Changing a minibinder against a DUF427 protein

The target is a DUF427 domain-containing protein from Cuniculiplasma.

Target sequence: MERTVIDYNKNDHKITVKTIDKHIKIISDGVVIVETDDALMLSEQGHGDTVYIPVRDAKLKYFKESSTKSTCPYKGTADYYSLNINGKEKKDAVWRYIKPSLDFIPIKDYMAFDPNSIERIEL

Starting binder sequence: DEEYRRALAAYEREAAELREEWLREAESPEGRAFLRENLALYERAARTIKEANPRQPLLALYAEVMAEGLREVLYEVTGEVIPQ

Co-folded model of the target and the binder:
């Protein structure tokens, strides 16, 4: 059953976050780097949809911390990670909001993926 | 279980570091209202994540710890038990 976790609608800007009630695998360079039943889909006005997965469901050995940061006026500052699989790097392909703004606390322990860097399979 | 205990300890430390600031904020009626609004946000976050992802209680833990810290501060200043 789909559930809404965040329904943000302020300052003429809309962001919703909803459960994906499916088993999700995320694959990069032929390797499964995430497998979860607990994924969320973030839909932001003016942007494509972005999948968020619990950090603990990621195989962290494939993730390398990056010094890159970006700031969203609504969600807060994003910290980035690069994917490193068998010596191949996809720089800043992953991000998370470690200290999100209060309206976005529900995504604190999730991470998001650049869709151009991964394949997502729903089962 | 060890991951849960480590996260709990880290979040409790963060709440403890914020406690002095929360106590200062609670000195005025406006500050107490602000803290109650923040408390409501943390309580809603914990509830929605537990309902959405019941298999991973760790995901709601931060919000739960912050809510508890705020309830303790508001009780200390006002003497009122804050309903959950």
């Amino acid at each position: 059953m789909e559930r809404t976790v965040i329904d943000y609608n302020k300052n003429d800007h809309k962001i919703t976050v909803k459960t994906i009630d499916k088993h999700i695998k995320i694959i990069s360079d032929g390797v499964v780097i995430v497998e979860t039943d607990d994924a969320l889909m973030l839909s932001e006005q003016g942007h494509g949809d972005t999948v968020y997965i619990p950090v603990r469901d990621a195989k962290l050995k494939y993730f390398k911390e990056s010094s890159t940061k970006s700031t969203c006026p609504y969600k807060g500052t994003a910290d980035y990670y690069s994917l490193n699989i068998n010596g191949k790097e996809k720089k800043d392909a992953v991000w998370r909001y470690i200290k999100p703004s209060l309206d976005f606390i529900p995504i604190k322990d999730y991470m998001a993926f650049d869709p151009n860097s991964i394949e997502r399979i729903e089962l | 279980d060890e991951e849960y205990r480590r996260a709990l300890a880290a979040y409790e430390r963060e709440a403890a570091e914020l406690r002095e600031e929360w106590l200062r904020e609670a000195e005025s009626p406006e500050g107490r209202a602000f803290l109650r609004e923040n408390l409501a946000l943390y309580e809603r976050a914990a509830r929605t994540i537990k309902e959405a992802n019941p298999r991973q209680p760790l995901l709601a833990l931060y919000a739960e710890v912050m809510a508890e810290g705020l309830r303790e501060v508001l009780y200390e200043v006002t003497g009122e038990v804050i309903p959950q």

All structures and binding outcomes here are computed predictions, not measurements.

The N38M mutant is predicted to bind the target far less tightly than the starting design, our first incumbent. Asn38, in the binder's second helix, rests against target Leu102, and with methionine there the binder cannot be placed reliably. A hydrophobic side chain might seem a natural partner for leucine, but this site may need the small, polar shape of asparagine.

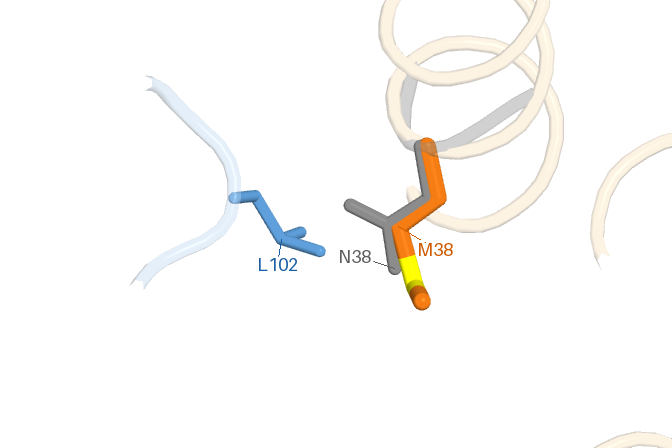
N38M laid onto the incumbent's pose beside target Leu102, with the old side chain gray, the new one orange and target residues blue. These views use one predicted model apiece and draw its polar contacts as dashes; the description keeps to bonds found in a majority of the models.

The complex formed with the binder bearing R55G is likely to be far looser than the incumbent's, by prediction. Binder Arg55, in a loop, makes a salt bridge with target Asp38 and a hydrogen bond to the backbone of target Asp37. The mutant has no dependable binding pose. Glycine both removes the side chain and frees the backbone, so this change alone cannot separate the two effects.

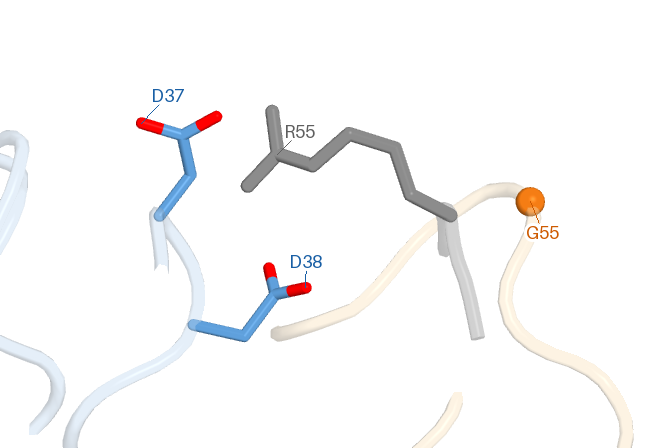
R55G laid onto the incumbent's pose, with target Asp37 and Asp38.

With Q56N, predicted affinity for the target decreases. Gln56, in the same binder loop, hydrogen-bonds to target Asp38 and Asp57 and lies against Asp38 and Pro54. Asparagine keeps the amide but is one carbon shorter, so it may not reach these partners, although the mutant's placement is too uncertain to confirm this.

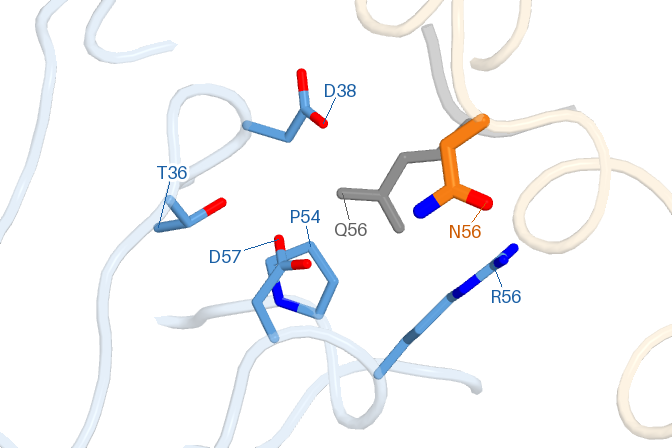
Q56N with target Thr36, Asp38, Pro54, Arg56 and Asp57.

For the R55K mutant, binding is expected to stay about level with the incumbent. Lysine keeps the loop's positive charge but makes no lasting contact with the target. Arginine's bonds to target Asp37 and Asp38 therefore seem dispensable, and the glycine result more plausibly reflects a floppier loop or the loss of charge. Arg55 stays.

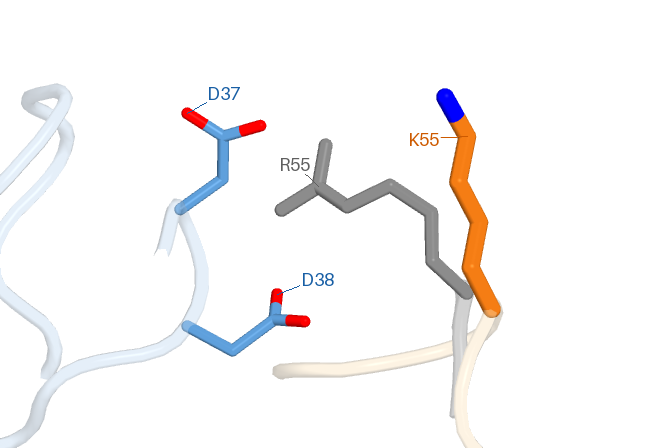
R55K with target Asp37 and Asp38.

Given E14K, the model expects greatly diminished binding. Glu14, in the binder's first helix, only grazes target Lys99, and the mutant cannot be positioned with confidence. Reversing the charge puts one lysine near another, so repulsion is a reasonable inference: charges interact even without close contact.

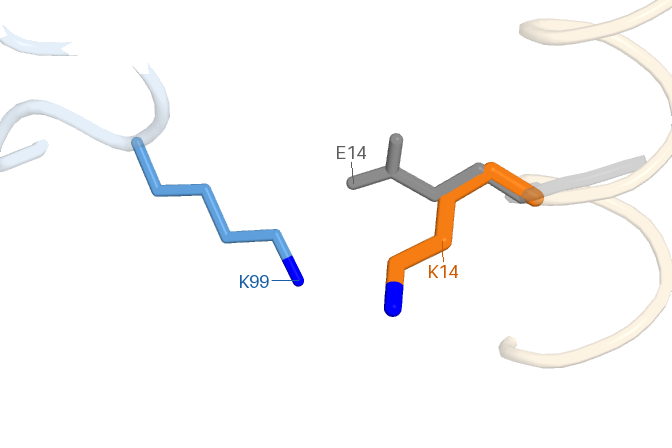
E14K laid onto the incumbent's pose, with target Lys99.

Next comes A63M, and modelled binding drops sharply. Ala63, in the binder's third helix, just brushes target Ile105. No reliable complex emerges with methionine, perhaps because alanine occupies a space too tight for a longer side chain.

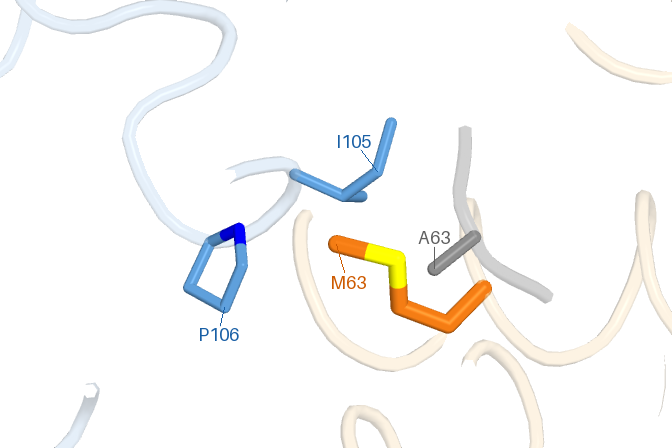
A63M with target Ile105 and Pro106.

The Y11V mutant is predicted to bind much less tightly than the incumbent. Tyr11, in the binder's first helix, leans on target Lys108 and hydrogen-bonds to target Asp109. Valine has neither the reach nor the hydroxyl, and it is a poor helix former. Any of these could matter, and the mutant's uncertain pose does not tell us which.

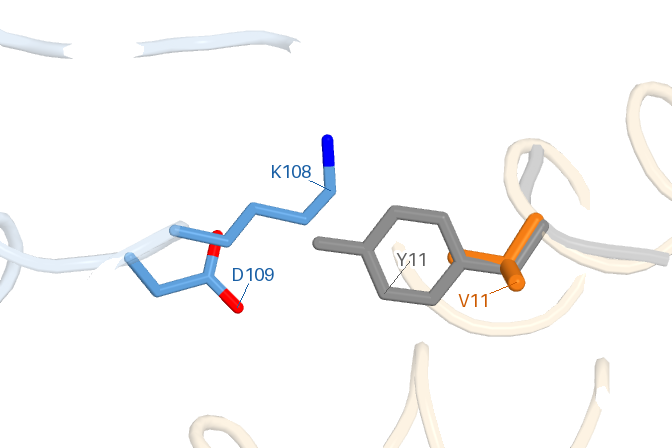
Y11V laid onto the incumbent's pose, with target Lys108 and Asp109.

The complex with the binder bearing L41Y is predicted to be far looser. Leu41, in the binder's second helix, makes a hydrophobic contact with target Leu102, whereas the mutant finds no convincing placement. The large, rigid ring probably does not fit where leucine does.

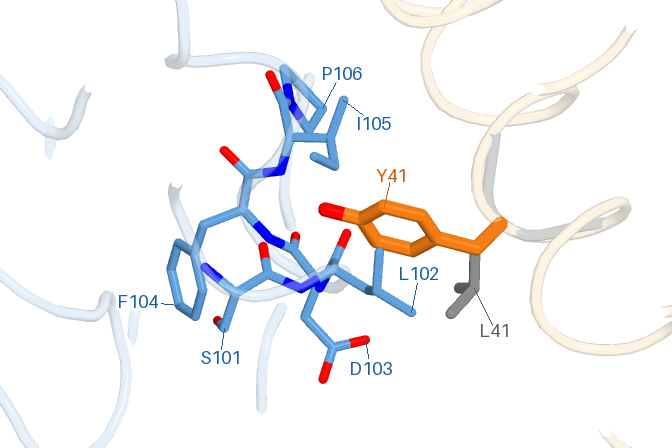
L41Y laid onto the incumbent's pose, with target residues Ser101 through Pro106.

With Y4R, predicted affinity increases greatly, and this mutant becomes the incumbent. Neither tyrosine nor arginine at this position in the binder's first helix holds a steady contact with the target, yet the interface shifts. Binder Thr48 now packs against target Val5, binder Ala52 against target Arg3, and binder Arg55 against target Asp38. Meanwhile binder Glu3 loses its packing and salt bridge with target Arg56, and binder Tyr11 loses its hydrogen bond to target Asp109. The benefit appears indirect, and the contacts do not show how the change brings it about.

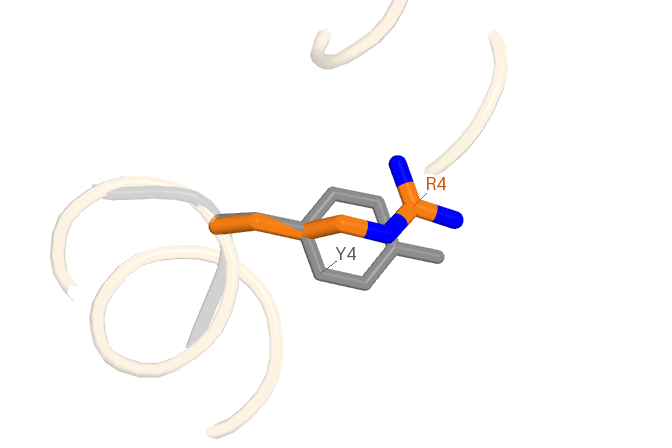
Y4R with the old binder laid onto the new pose and no target residue near enough to draw.

For the Q56E mutant, binding is expected to decrease steeply relative to the new incumbent. Binder Gln56 now hydrogen-bonds to target Arg56 and Tyr110 and rests against that tyrosine. Glutamate might seem a good match for the arginine, but the mutant gives no trustworthy pose. In this version of the binder, the loop may be unable to accommodate an added charge or the loss of a hydrogen-bond donor.

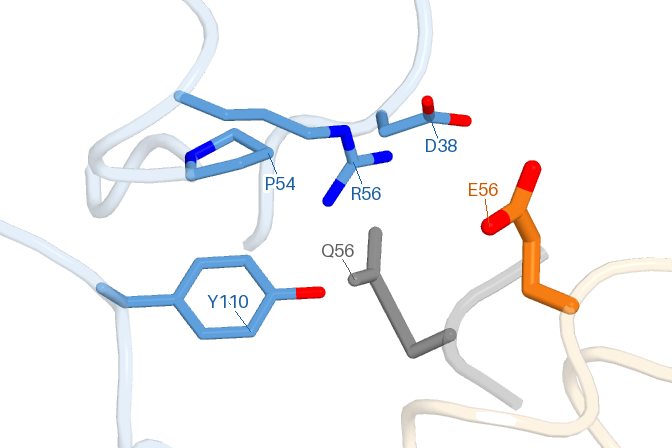
Q56E laid onto the incumbent's pose, with target Asp38, Pro54, Arg56 and Tyr110.

Given L59I, the model expects much weaker binding. Leu59, in the binder's third helix, sits against target Pro106 and Lys108. Isoleucine keeps Pro106 but trades Lys108 for target Ile105 and Tyr110, while binder Asn53 picks up target Val5. New contacts do not guarantee a better fit: isoleucine branches next to the backbone, which may strain the helix or alter how it sits.

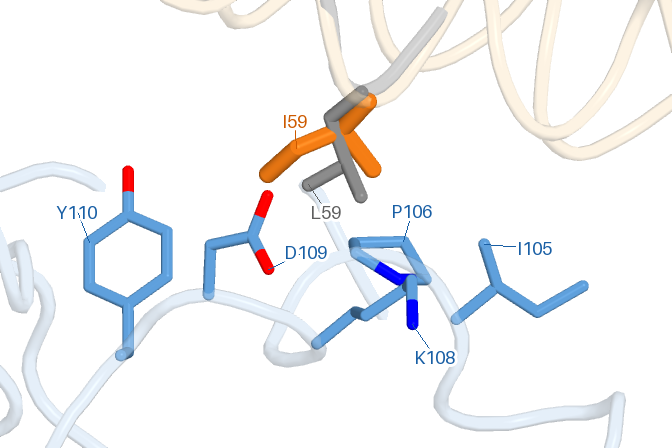
L59I with target Ile105, Pro106, Lys108, Asp109 and Tyr110.

Next comes G69A, and modelled binding rises, making Y4R+G69A the incumbent. Position 69 lies in the binder's third helix and has no stable target contact before or after. Elsewhere, binder Asn53 gains packing against target Val5, and binder Ala52 loses its packing against target Arg3. Alanine favors a helix much more than glycine does, so a steadier scaffold is a plausible explanation.

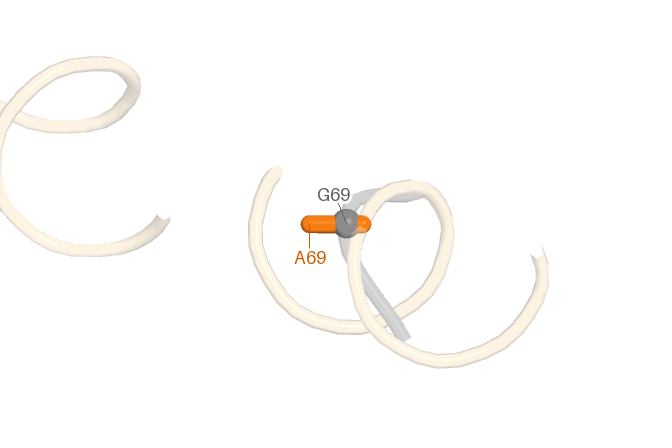
G69A, with no target residue near enough to draw.

The A52G mutant is predicted to bind less tightly than the incumbent. Ala52, at the end of the binder's second helix, lightly touches target Arg3, Thr4, Val5 and Thr19, and glycine still skims all but Thr4. So small a difference in contacts suggests that some of the cost comes from loosening the end of the helix.

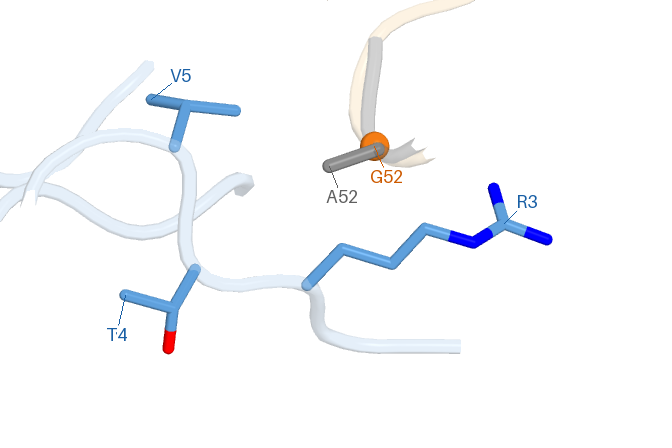
A52G with target Arg3, Thr4 and Val5.

The complex with the binder bearing L41V is expected to be far looser than the incumbent's. Valine still meets target Leu102, as leucine does, and binder Tyr62 even gains packing against target Ile105, so the contacts do not explain the loss. Valine is shorter and branches next to the backbone, and it may fill the site poorly or weaken the second helix.

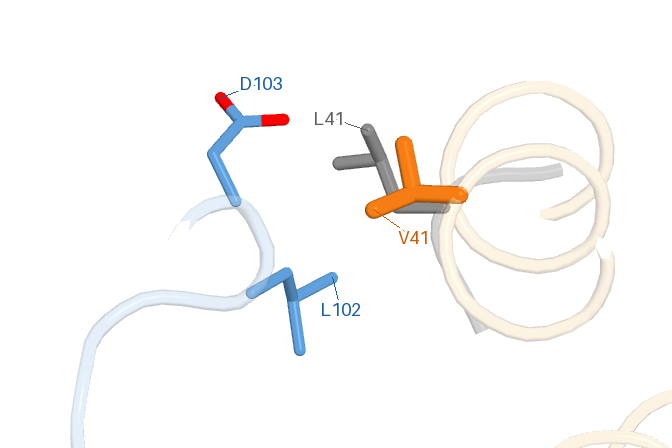
L41V with target Leu102 and Asp103.

With N38V, predicted affinity decreases greatly. The contact of binder Asn38 with target Leu102 gives way to a complex that cannot be modelled with confidence. Both a long and a compact hydrophobic residue fare badly here, which suggests that the polarity or particular shape of asparagine matters beyond its size.

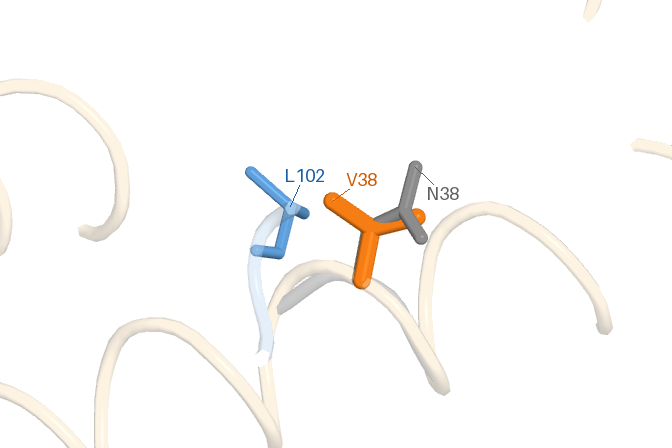
N38V laid onto the incumbent's pose, with target Leu102.

For the N53L mutant, binding is expected to increase, and Y4R+G69A+N53L becomes the incumbent. Asn53, in the binder's loop, lies against target Val5 and hydrogen-bonds to target Tyr110. Leucine gives up that bond but keeps the contact with Val5, which probably suits a nonpolar partner better. Other gains may contribute: binder Ala52 packs against target Arg3 again, binder Arg55 adds a backbone hydrogen bond to target Arg56, and binder Tyr62 settles against target Ile105.

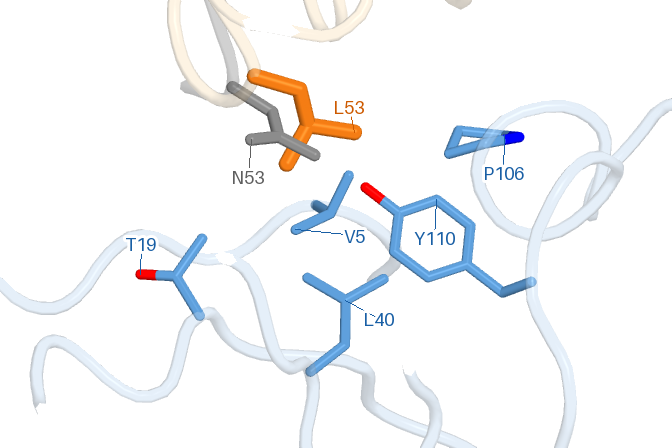
N53L with target Val5, Thr19, Leu40, Pro106 and Tyr110.

Given Q56E on this incumbent, the model expects essentially unaltered binding. Glutamate still rests on target Tyr110 and replaces the glutamine's hydrogen bonds with a salt bridge to target Arg56. It also sits near the like charge of target Asp109, and binder Arg55 loses its backbone bond to target Arg56, so gains and costs may cancel. The same change is very damaging before G69A and N53L are present, so tolerance appears to depend on the rest of the binder. Gln56 stays.

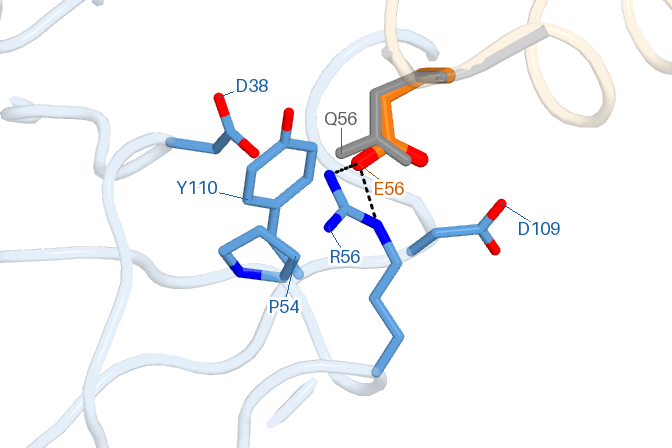
Q56E with target Asp38, Pro54, Arg56, Asp109 and Tyr110.

Next comes L59M, and modelled binding holds about steady. Methionine keeps the contacts of binder Leu59 with target Pro106 and Lys108 and extends to target Asp109 and Tyr110, without clear benefit. Unlike isoleucine, it is unbranched and still reaches Lys108, which may be why it is tolerated. Leu59 stays.

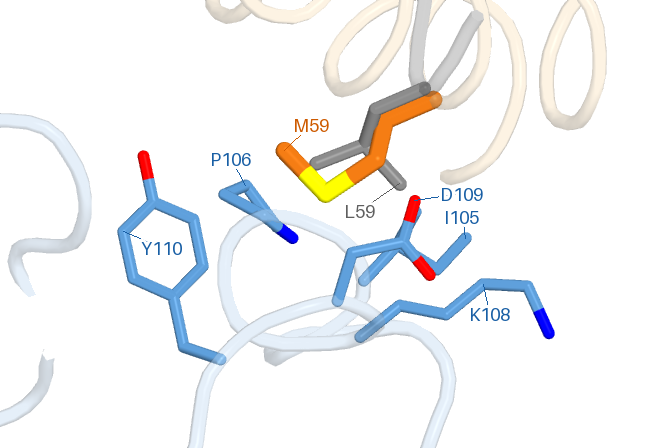
L59M with target Ile105, Pro106, Lys108, Asp109 and Tyr110.

The L41Q mutant is predicted to bind about as tightly as the incumbent. Binder Leu41 now lies against target Leu102 and Asp103, while glutamine keeps the Leu102 contact and hydrogen-bonds to Asp103. Set beside tyrosine and valine, this suggests that medium length and a helix-friendly shape matter more than hydrophobicity, though those mutants come from earlier incumbents. Leu41 stays.

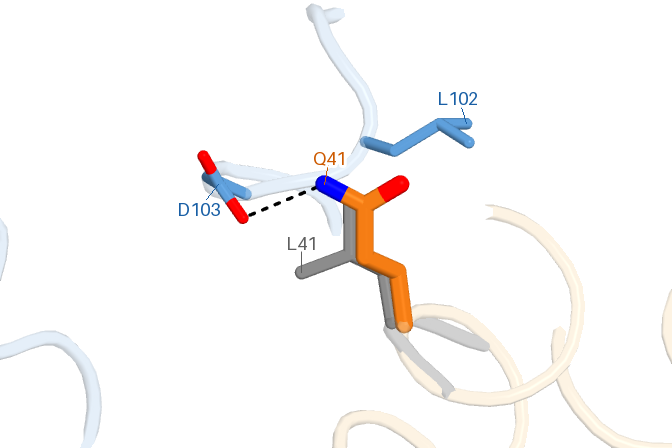
L41Q with target Leu102 and Asp103.

The best design overall is Y4R+G69A+N53L, which has a confidently modelled interface and is predicted to bind far better than the start.

Final binder sequence: DEERRRALAAYEREAAELREEWLREAESPEGRAFLRENLALYERAARTIKEALPRQPLLALYAEVMAEALREVLYEVTGEVIPQ

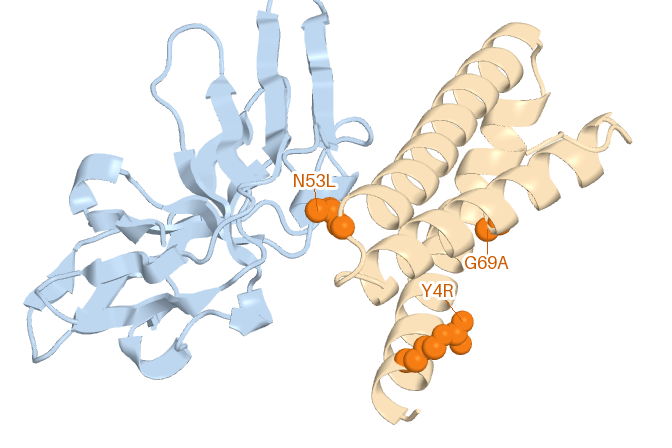
The whole final complex, with the target pale blue, the binder pale orange and the side chains that differ from the start as orange spheres.

The predictions favor a binder that covers the target's hydrophobic Leu102, Ile105 and Pro106 with its second and third helices. Binder Asn38, Leu41 and Tyr42 meet target Leu102, binder Tyr42, Ala45 and Tyr62 meet target Ile105, and binder Ile49 and Leu59 meet target Pro106. Binder Leu59 and Tyr62 also lie against target Lys108. On this binder face, the preferred choices are asparagine at 38, a medium-length leucine or glutamine at 41, leucine or methionine at 59, and a small alanine at 63.

Around the loop, the predictions favor alanine at binder position 52 against target Arg3, and a nonpolar leucine at 53, which joins binder Thr48 on target Val5. They also favor a positive side chain at binder position 55, near target Asp38, and a long polar one at 56 to reach target Arg56 and Tyr110, with glutamine safer than glutamate. Away from the interface, the binder does better with Arg4 and Ala69, apparently through indirect effects.

The binder changes that the predictions disfavor are glycine at 52 or 55, methionine or valine at 38, branching next to the backbone at 11, 41 or 59, added bulk at 41 or 63, a shorter amide at 56, and a positive charge at 14 near target Lys99.